# Nanobody substitutions at a strand-and-loop site on a proteinase inhibitor

This site on the target, a proteinase inhibitor, posed a mixed chemical problem: acidic and aliphatic side chains lay beside polar loops, and a binder had to compensate for the water it displaced from polar groups. All structures and binding changes below were computed, not measured.

Target sequence: MSDCRGKNSWPELKGTEGDAAVRIIERENRFVDAQIVLEGTIVTQDFRCDRVRVWVDTNGIVTRVPQIG

Starting nanobody (VHH): EVQLVESGGGLVQPGGSLTLSCAASGFTIGIDLMAWYRQAPGKKRELVAGILDNGYTFYMDSVKGRFTISRDNAKNSVYLQMNSLRAEDTAVYYCAAATQTRRRFRRYWGQGTLVTVSS

The predicted pose of the binder on its target:
Amino acid sequence: MSDCRGKNSWPELKGTEGDAAVRIIERENRFVDAQIVLEGTIVTQDFRCDRVRVWVDTNGIVTRVPQIG
Amino acid sequence: EVQLVESGGGLVQPGGSLTLSCAASGFTIGIDLMAWYRQAPGKKRELVAGILDNGYTFYMDSVKGRFTISRDNAKNSVYLQMNSLRAEDTAVYYCAAATQTRRRFRRYWGQGTLVTVSS
């Protein structure tokens, strides 16, 4: 369950450049590590309070709302 | 130095087939995505097909069923089999490779190979 600290979702970053999104996320919540993930990549099904996956398309554009998980 | 070298372009009649090839060299990390884009005169460069290192493929709608993308990870090479070619497929085709680290998505481009579909 969520006992994660700070901002936990960035709806405003959908459609932006993934590299920029990562920088903004880590600046706005210093407890998370943001990581770029290309759509289609197989990822673990766990939950982590210290991780934000930034899903991008082939052009590096954010395709999903980034959020803690 | 990273390099992508395309080959296989040329002149072909409508209904014909071509195979495009691209060899990647100089990468120090794995290539997460290899893809083909194309650009017709006066048009934006558009994704044609892509393939991830896990084998997942995707295609633009207008080429589904006609084009097949494949890759050989050991050779860092990607191929595009183009069948049932149409005049609208005429374009410069660019090989692309993408790498992702935790914080960066980088794309790399080849020089392009011209495909002309004309009678």
């Amino acid at each position: 369950m969520s006992d994660c600290r700070g901002k936990n979702s960035w709806p405003e970053l959908k459609g932006t450049e993934g590299d920029a999104a990562v920088r903004i996320i880590e600046r706005e919540n210093r407890f998370v590590d943001a990581q770029i993930v290309l759509e289609g990549t197989i990822v673990t099904q766990d939950f982590r309070c210290d991780r934000v996956r930034v899903w991008v398309d082939t052009n590096g554009i954010v395709t999903r709302v980034p959020q803690i998980g | 130095e990273v390099q992508l070298v395309e080959s296989g372009g040329g002149l072909v009649q409508p209904g014909g087939s071509l195979t495009l090839s691209c060899a990647a060299s100089g990468f120090t990390i794995g290539i997460d995505l290899m893809a083909w884009y194309r650009q017709a005169p006066g048009k934006k460069r558009e994704l044609v097909a892509g393939i991830l290192d896990n084998g997942y493929t995707f295609y633009m709608d207008s080429v589904k069923g006609r084009f097949t993308i494949s890759r050989d990870n050991a050779k860092n090479s990607v191929y595009l089999q183009m069948n049932s070619l149409r005049a609208e497929d005429t374009a410069v085709y660019y090989c692309a490779a993408a790498t992702q680290t935790r914080r960066r998505f980088r794309r790399y481009w080849g020089q392009g190979t011209l495909v002309t579909v004309s009678s």

Numbering is sequential along each chain, not by an antibody scheme. Each mutant was made from and compared with the parent, the best design up to that point.

## CDR3 and neighbouring positions

The first mutant, F105Q, replaced a CDR3 phenylalanine that lay against target I36, L38, V56 and T58–G60 and hydrogen-bonded through its backbone to target D19. It was predicted to bind far more loosely. No reliable pose emerged, suggesting that a polar amide could not replace the ring's packing.

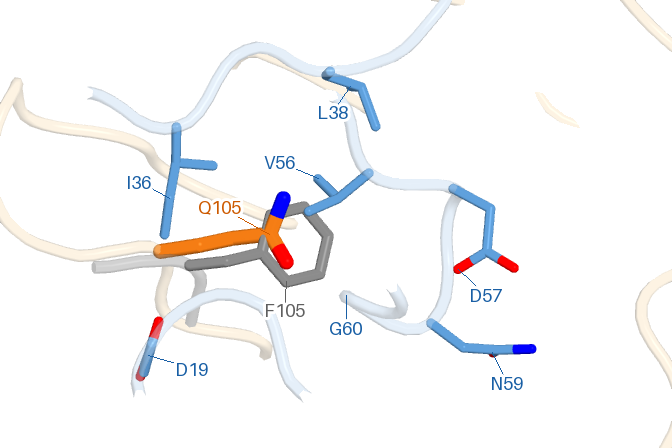
F105Q laid onto the parent's pose near target I36, L38 and V56, with the old side chain gray, the new one orange and target residues blue. Here and below, any dashes link polar atoms that lie close in one sampled model; the text counts only contacts that most of the models share.

R102P removed an arginine that formed a salt bridge with target D33, touched Q35 and shared a backbone hydrogen bond with I36. The modelled complex was more stable, and this mutant became the parent. Only the backbone bond remained, so proline may have helped by restraining the loop in a shape suited to the target strand.

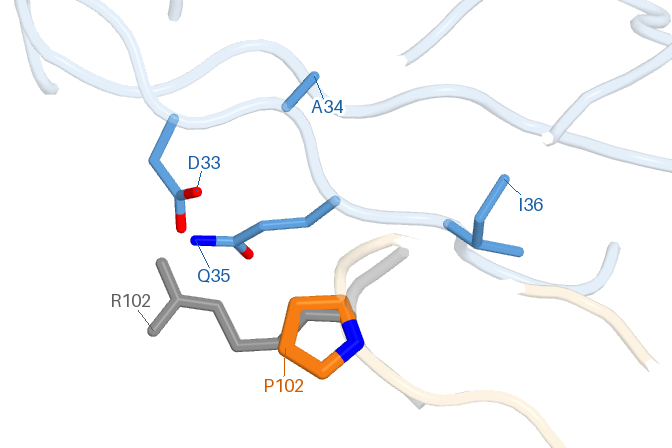
R102P beside target D33–I36.

N54S and R104H changed a CDR2 residue that grazed target G40–I42 and a CDR3 residue resting on target D19. Predicted affinity was roughly maintained, and the parent was kept. Binder S54 had no lasting contact, while H104 hydrogen-bonded to target D19. Binder R106 gained a salt bridge to D19 and Q100 met target L38, without evident net benefit.

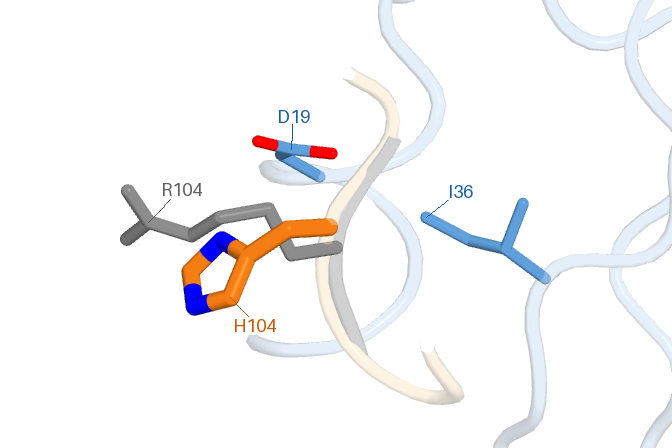
R104H near target D19 and I36.

N54L and P102L replaced the same peripheral asparagine and the proline bonded to target I36. The model expected binding to fall sharply. No dependable pose was found; lost loop rigidity may have contributed, but the two effects could not be separated.

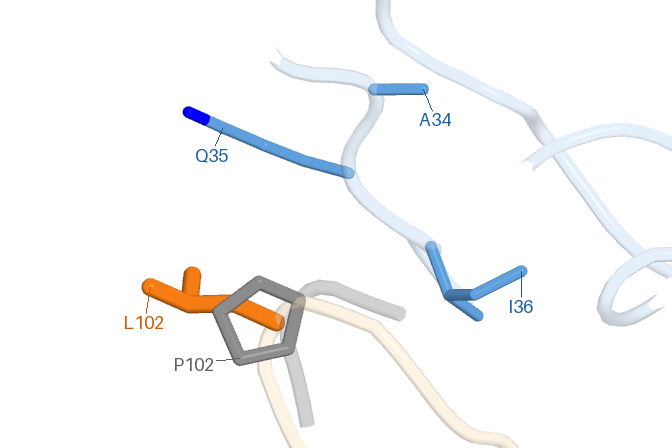
P102L beside target A34–I36.

R103N and R107H removed two arginines: the first touched target V22 and paired with E26 and D33, and the second hydrogen-bonded to target T58 and N59. Predicted binding moved steeply downward. The pose was uncertain, plausibly because shorter, largely neutral side chains could not sustain those bonds.

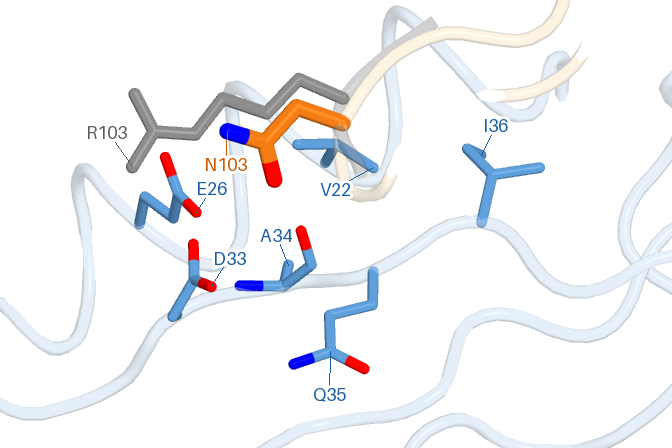
R103N near target V22, E26 and D33.

P102F put an aromatic residue where proline made only its backbone bond to target I36. The result was a looser predicted binder. F102 kept that bond and added packing against target D33 and Q35; binder Q100 reached target L38, while R104 left target D19. The added contact apparently mattered less than proline's constraint.

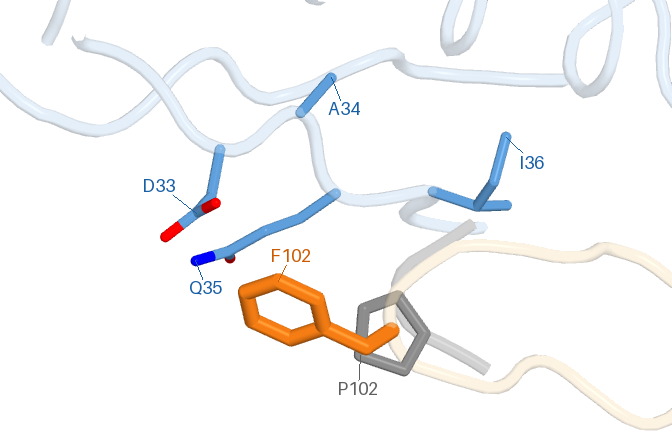
P102F beside target D33–I36.

## CDR2 and CDR3 across the site

F58I and R103K altered a CDR2 ring lying on target T58 and the arginine paired with target E26 and D33. The computed complex was far more stable, and both substitutions were carried forward. K103 kept both salt bridges and exchanged contact with target V22 for a hydrogen bond to the A34 backbone. Binder I58 only brushed target T58, P102 gained target Q35, and R104 lost target D19. Lysine may have fitted the acidic patch better, although neither substitution was tested alone.

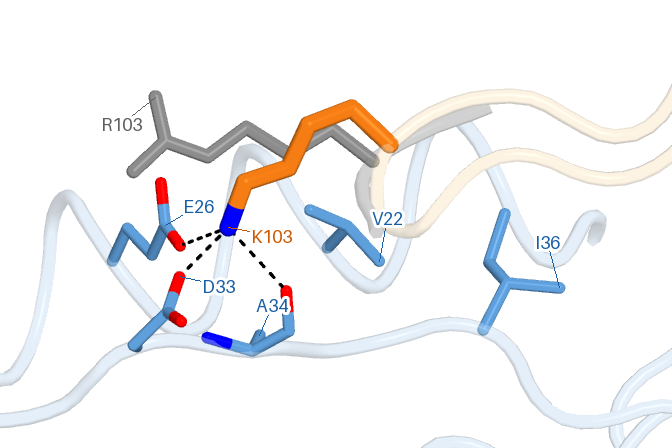
R103K near target E26, D33 and A34.

Y56N and Q100I replaced a tyrosine resting on target G40 and a glutamine that touched target L38 and hydrogen-bonded to its backbone. Predicted affinity increased, making this mutant the parent. I100 packed against target I36 and L38, a plausible hydrophobic match, and N56 bonded to the G40 backbone. Binder L33 gained target L38 and R107 bonded to the target T58 backbone, while F105 lost target I36, L38 and V56.

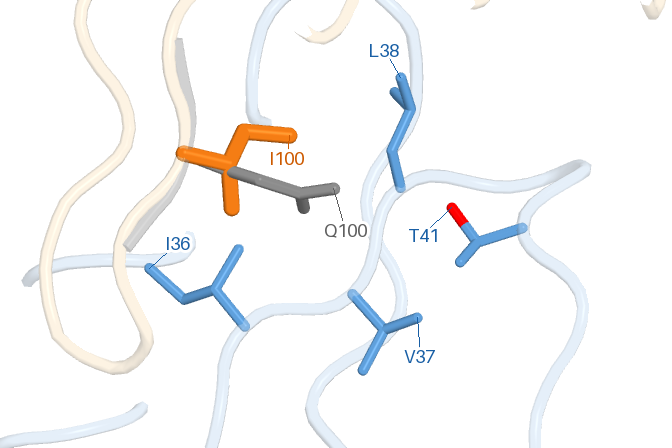
Q100I beside target I36 and L38.

N56Y reverted the asparagine bonded to the target G40 backbone. The model expected binding to hold, and the parent retained N56. Tyrosine again lay against G40, and the near equivalence pointed to Q100I as the source of the preceding gain.

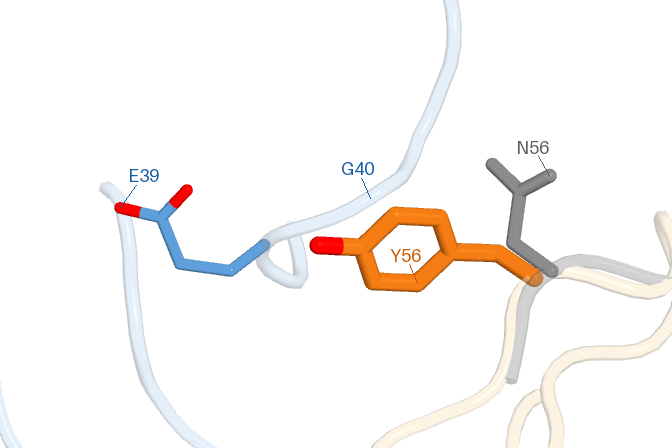
N56Y beside target E39 and G40.

## Around the target's T58–G60 loop

P102N and R107Y changed the proline contacting target Q35 and I36 and the arginine bonded to target T58 and N59. Modelled binding moved far downward. N102 preserved proline's contacts, but Y107 engaged only T58, and framework Y37 lost a bond to that threonine. Binder K103 and F105 regained target V22 and V56, respectively. Greater flexibility, lost hydrogen bonds or both could explain the decline.

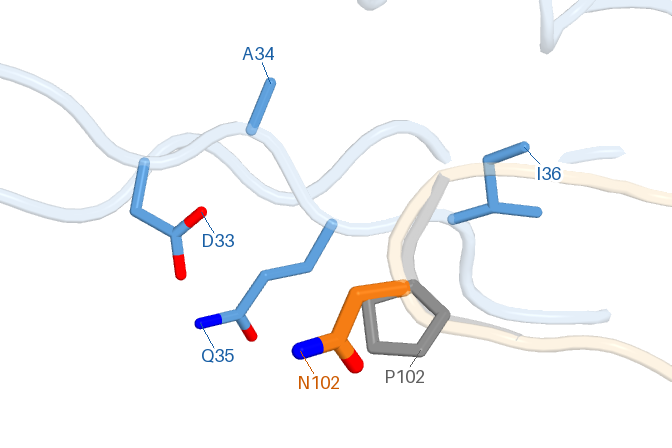
P102N beside target D33–I36.

L33F and R107K replaced a CDR1 leucine touching target L38 and T58 and the arginine that bonded to target T58 and N59 while lying against the latter. This mutant was predicted to bind more loosely. K107 kept the bonds without the packing, and F33 touched only T58. Binder Y37 and N56 lost bonds to target T58 and G40, respectively, perhaps because the larger ring displaced its neighbours.

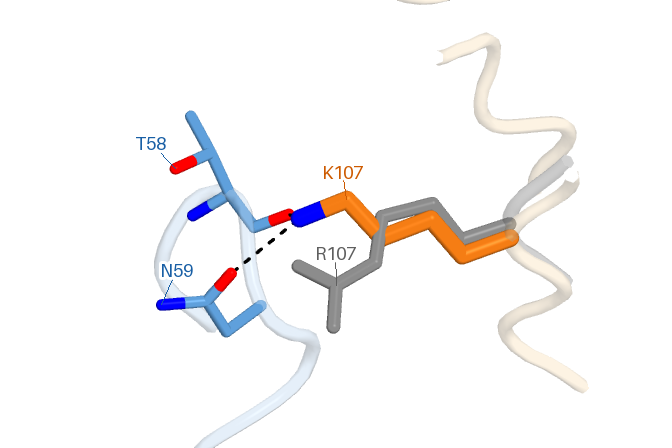
R107K beside target T58 and N59.

F105R introduced a charge where phenylalanine lay on target T58–G60 and made a backbone bond to D19. The modelled complex was far less stable. The pose changed, with R105 contacting target E26, R30 and V32. As with glutamine, a polar side chain seemed unsuited to the ring's site.

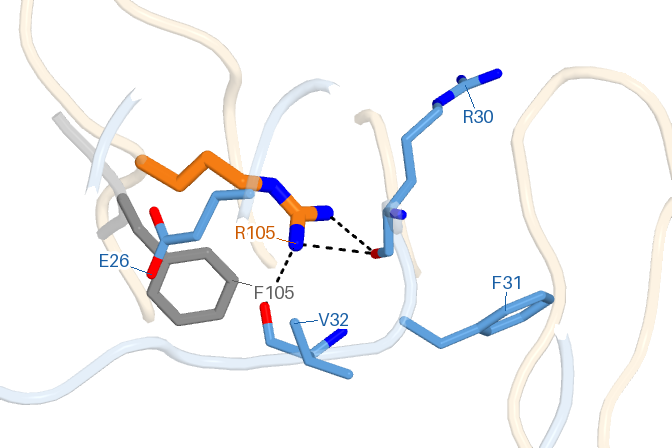
F105R near target E26, R30 and V32, with the parent laid onto the new pose.

F105S and R107Y removed both the ring on target T58–G60 and the arginine bonded to that loop. Predicted affinity decreased greatly. The binder could not be placed reliably, consistent with the other losses involving these positions.

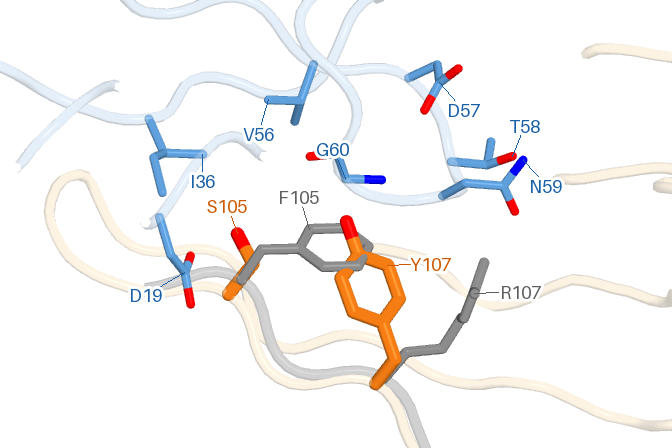
F105S and R107Y laid onto the parent's pose near target V56–G60.

## The CDR1 and CDR2 face and the target strand

L33W and L52N replaced two leucines that both touched target L38, the first also meeting T58 and the second G40. The model expected binding to fall markedly. W33 retained only T58, N52 made no persistent contact, and binder Y37 and N54 lost bonds to target T58 and G40, respectively. Excess bulk, lost hydrophobic packing or both were plausible causes.

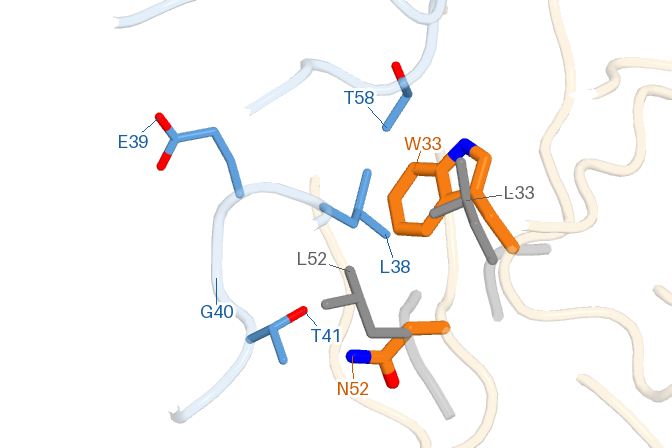
L33W and L52N near target L38, G40 and T58.

I58T changed a binder isoleucine that only skimmed target T58. Predicted binding moved downward. The new threonine had no stable contact, and binder L33 lost target L38. Direct contacts explained little, so the effect may have been indirect.

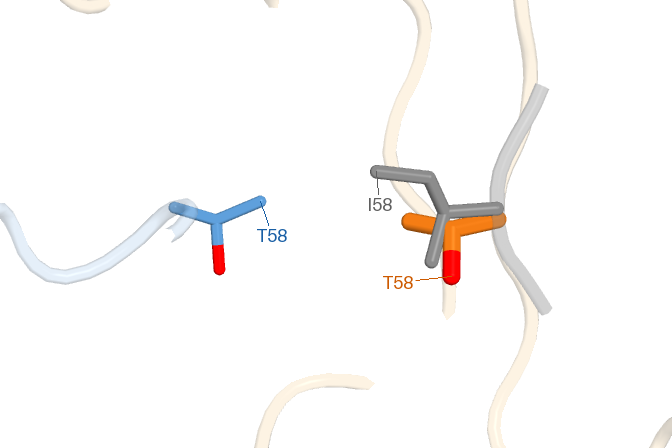
Binder I58T near target T58.

L52G and P102E removed the leucine on target L38 and G40 and the proline against target Q35 and I36. The result was a far looser predicted binder. G52 lost contact, while E102 kept proline's contacts but brought negative charge near target D33. Binder Y37 lost a bond to target T58, and N54 and N56 lost theirs to target G40. Both missing packing and repulsion may have contributed.

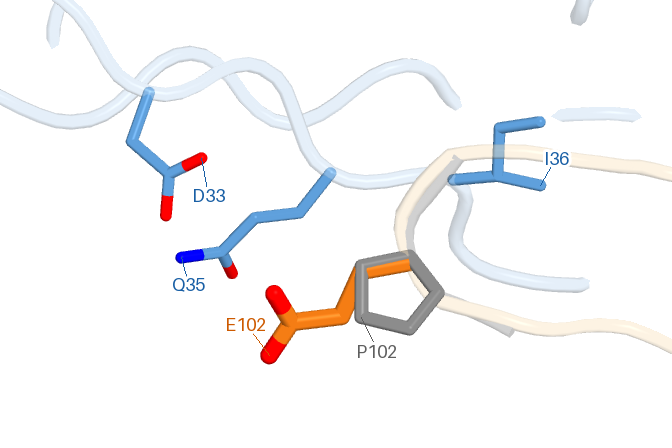
P102E near target D33, Q35 and I36.

## The interface as a whole

The best design carried Y56N, F58I, Q100I, R102P and R103K, and was predicted to bind far better than the start.

Final sequence: EVQLVESGGGLVQPGGSLTLSCAASGFTIGIDLMAWYRQAPGKKRELVAGILDNGNTIYMDSVKGRFTISRDNAKNSVYLQMNSLRAEDTAVYYCAAATITPKRFRRYWGQGTLVTVSS

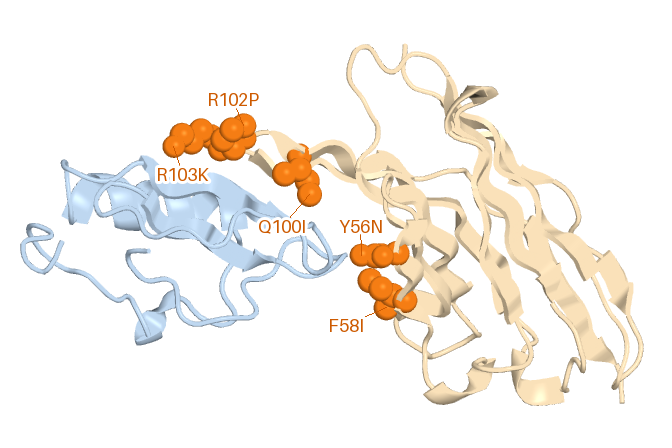
The final complex, with the target pale blue, the binder pale orange and side chains differing from the start as orange spheres.

The predictions favored an interface carried largely by CDR3: isoleucine at 100 against target I36 and L38, proline at 102 along the target strand, a cation at 103 (here lysine) for target E26 and D33, and phenylalanine at 105 on target T58–G60. Paired substitutions gave less direct support for arginine at 107 and leucines at 33 and 52. Binder position 58 preferred isoleucine to threonine, while 56 accepted asparagine or tyrosine.

They disfavored polar residues at binder position 105 and replacement of P102. With less certainty, they also argued against bulky aromatics at 33, small or polar residues at 52, negative charge near target D33, and changes that broke the hydrogen bonds from framework Y37 to target T58.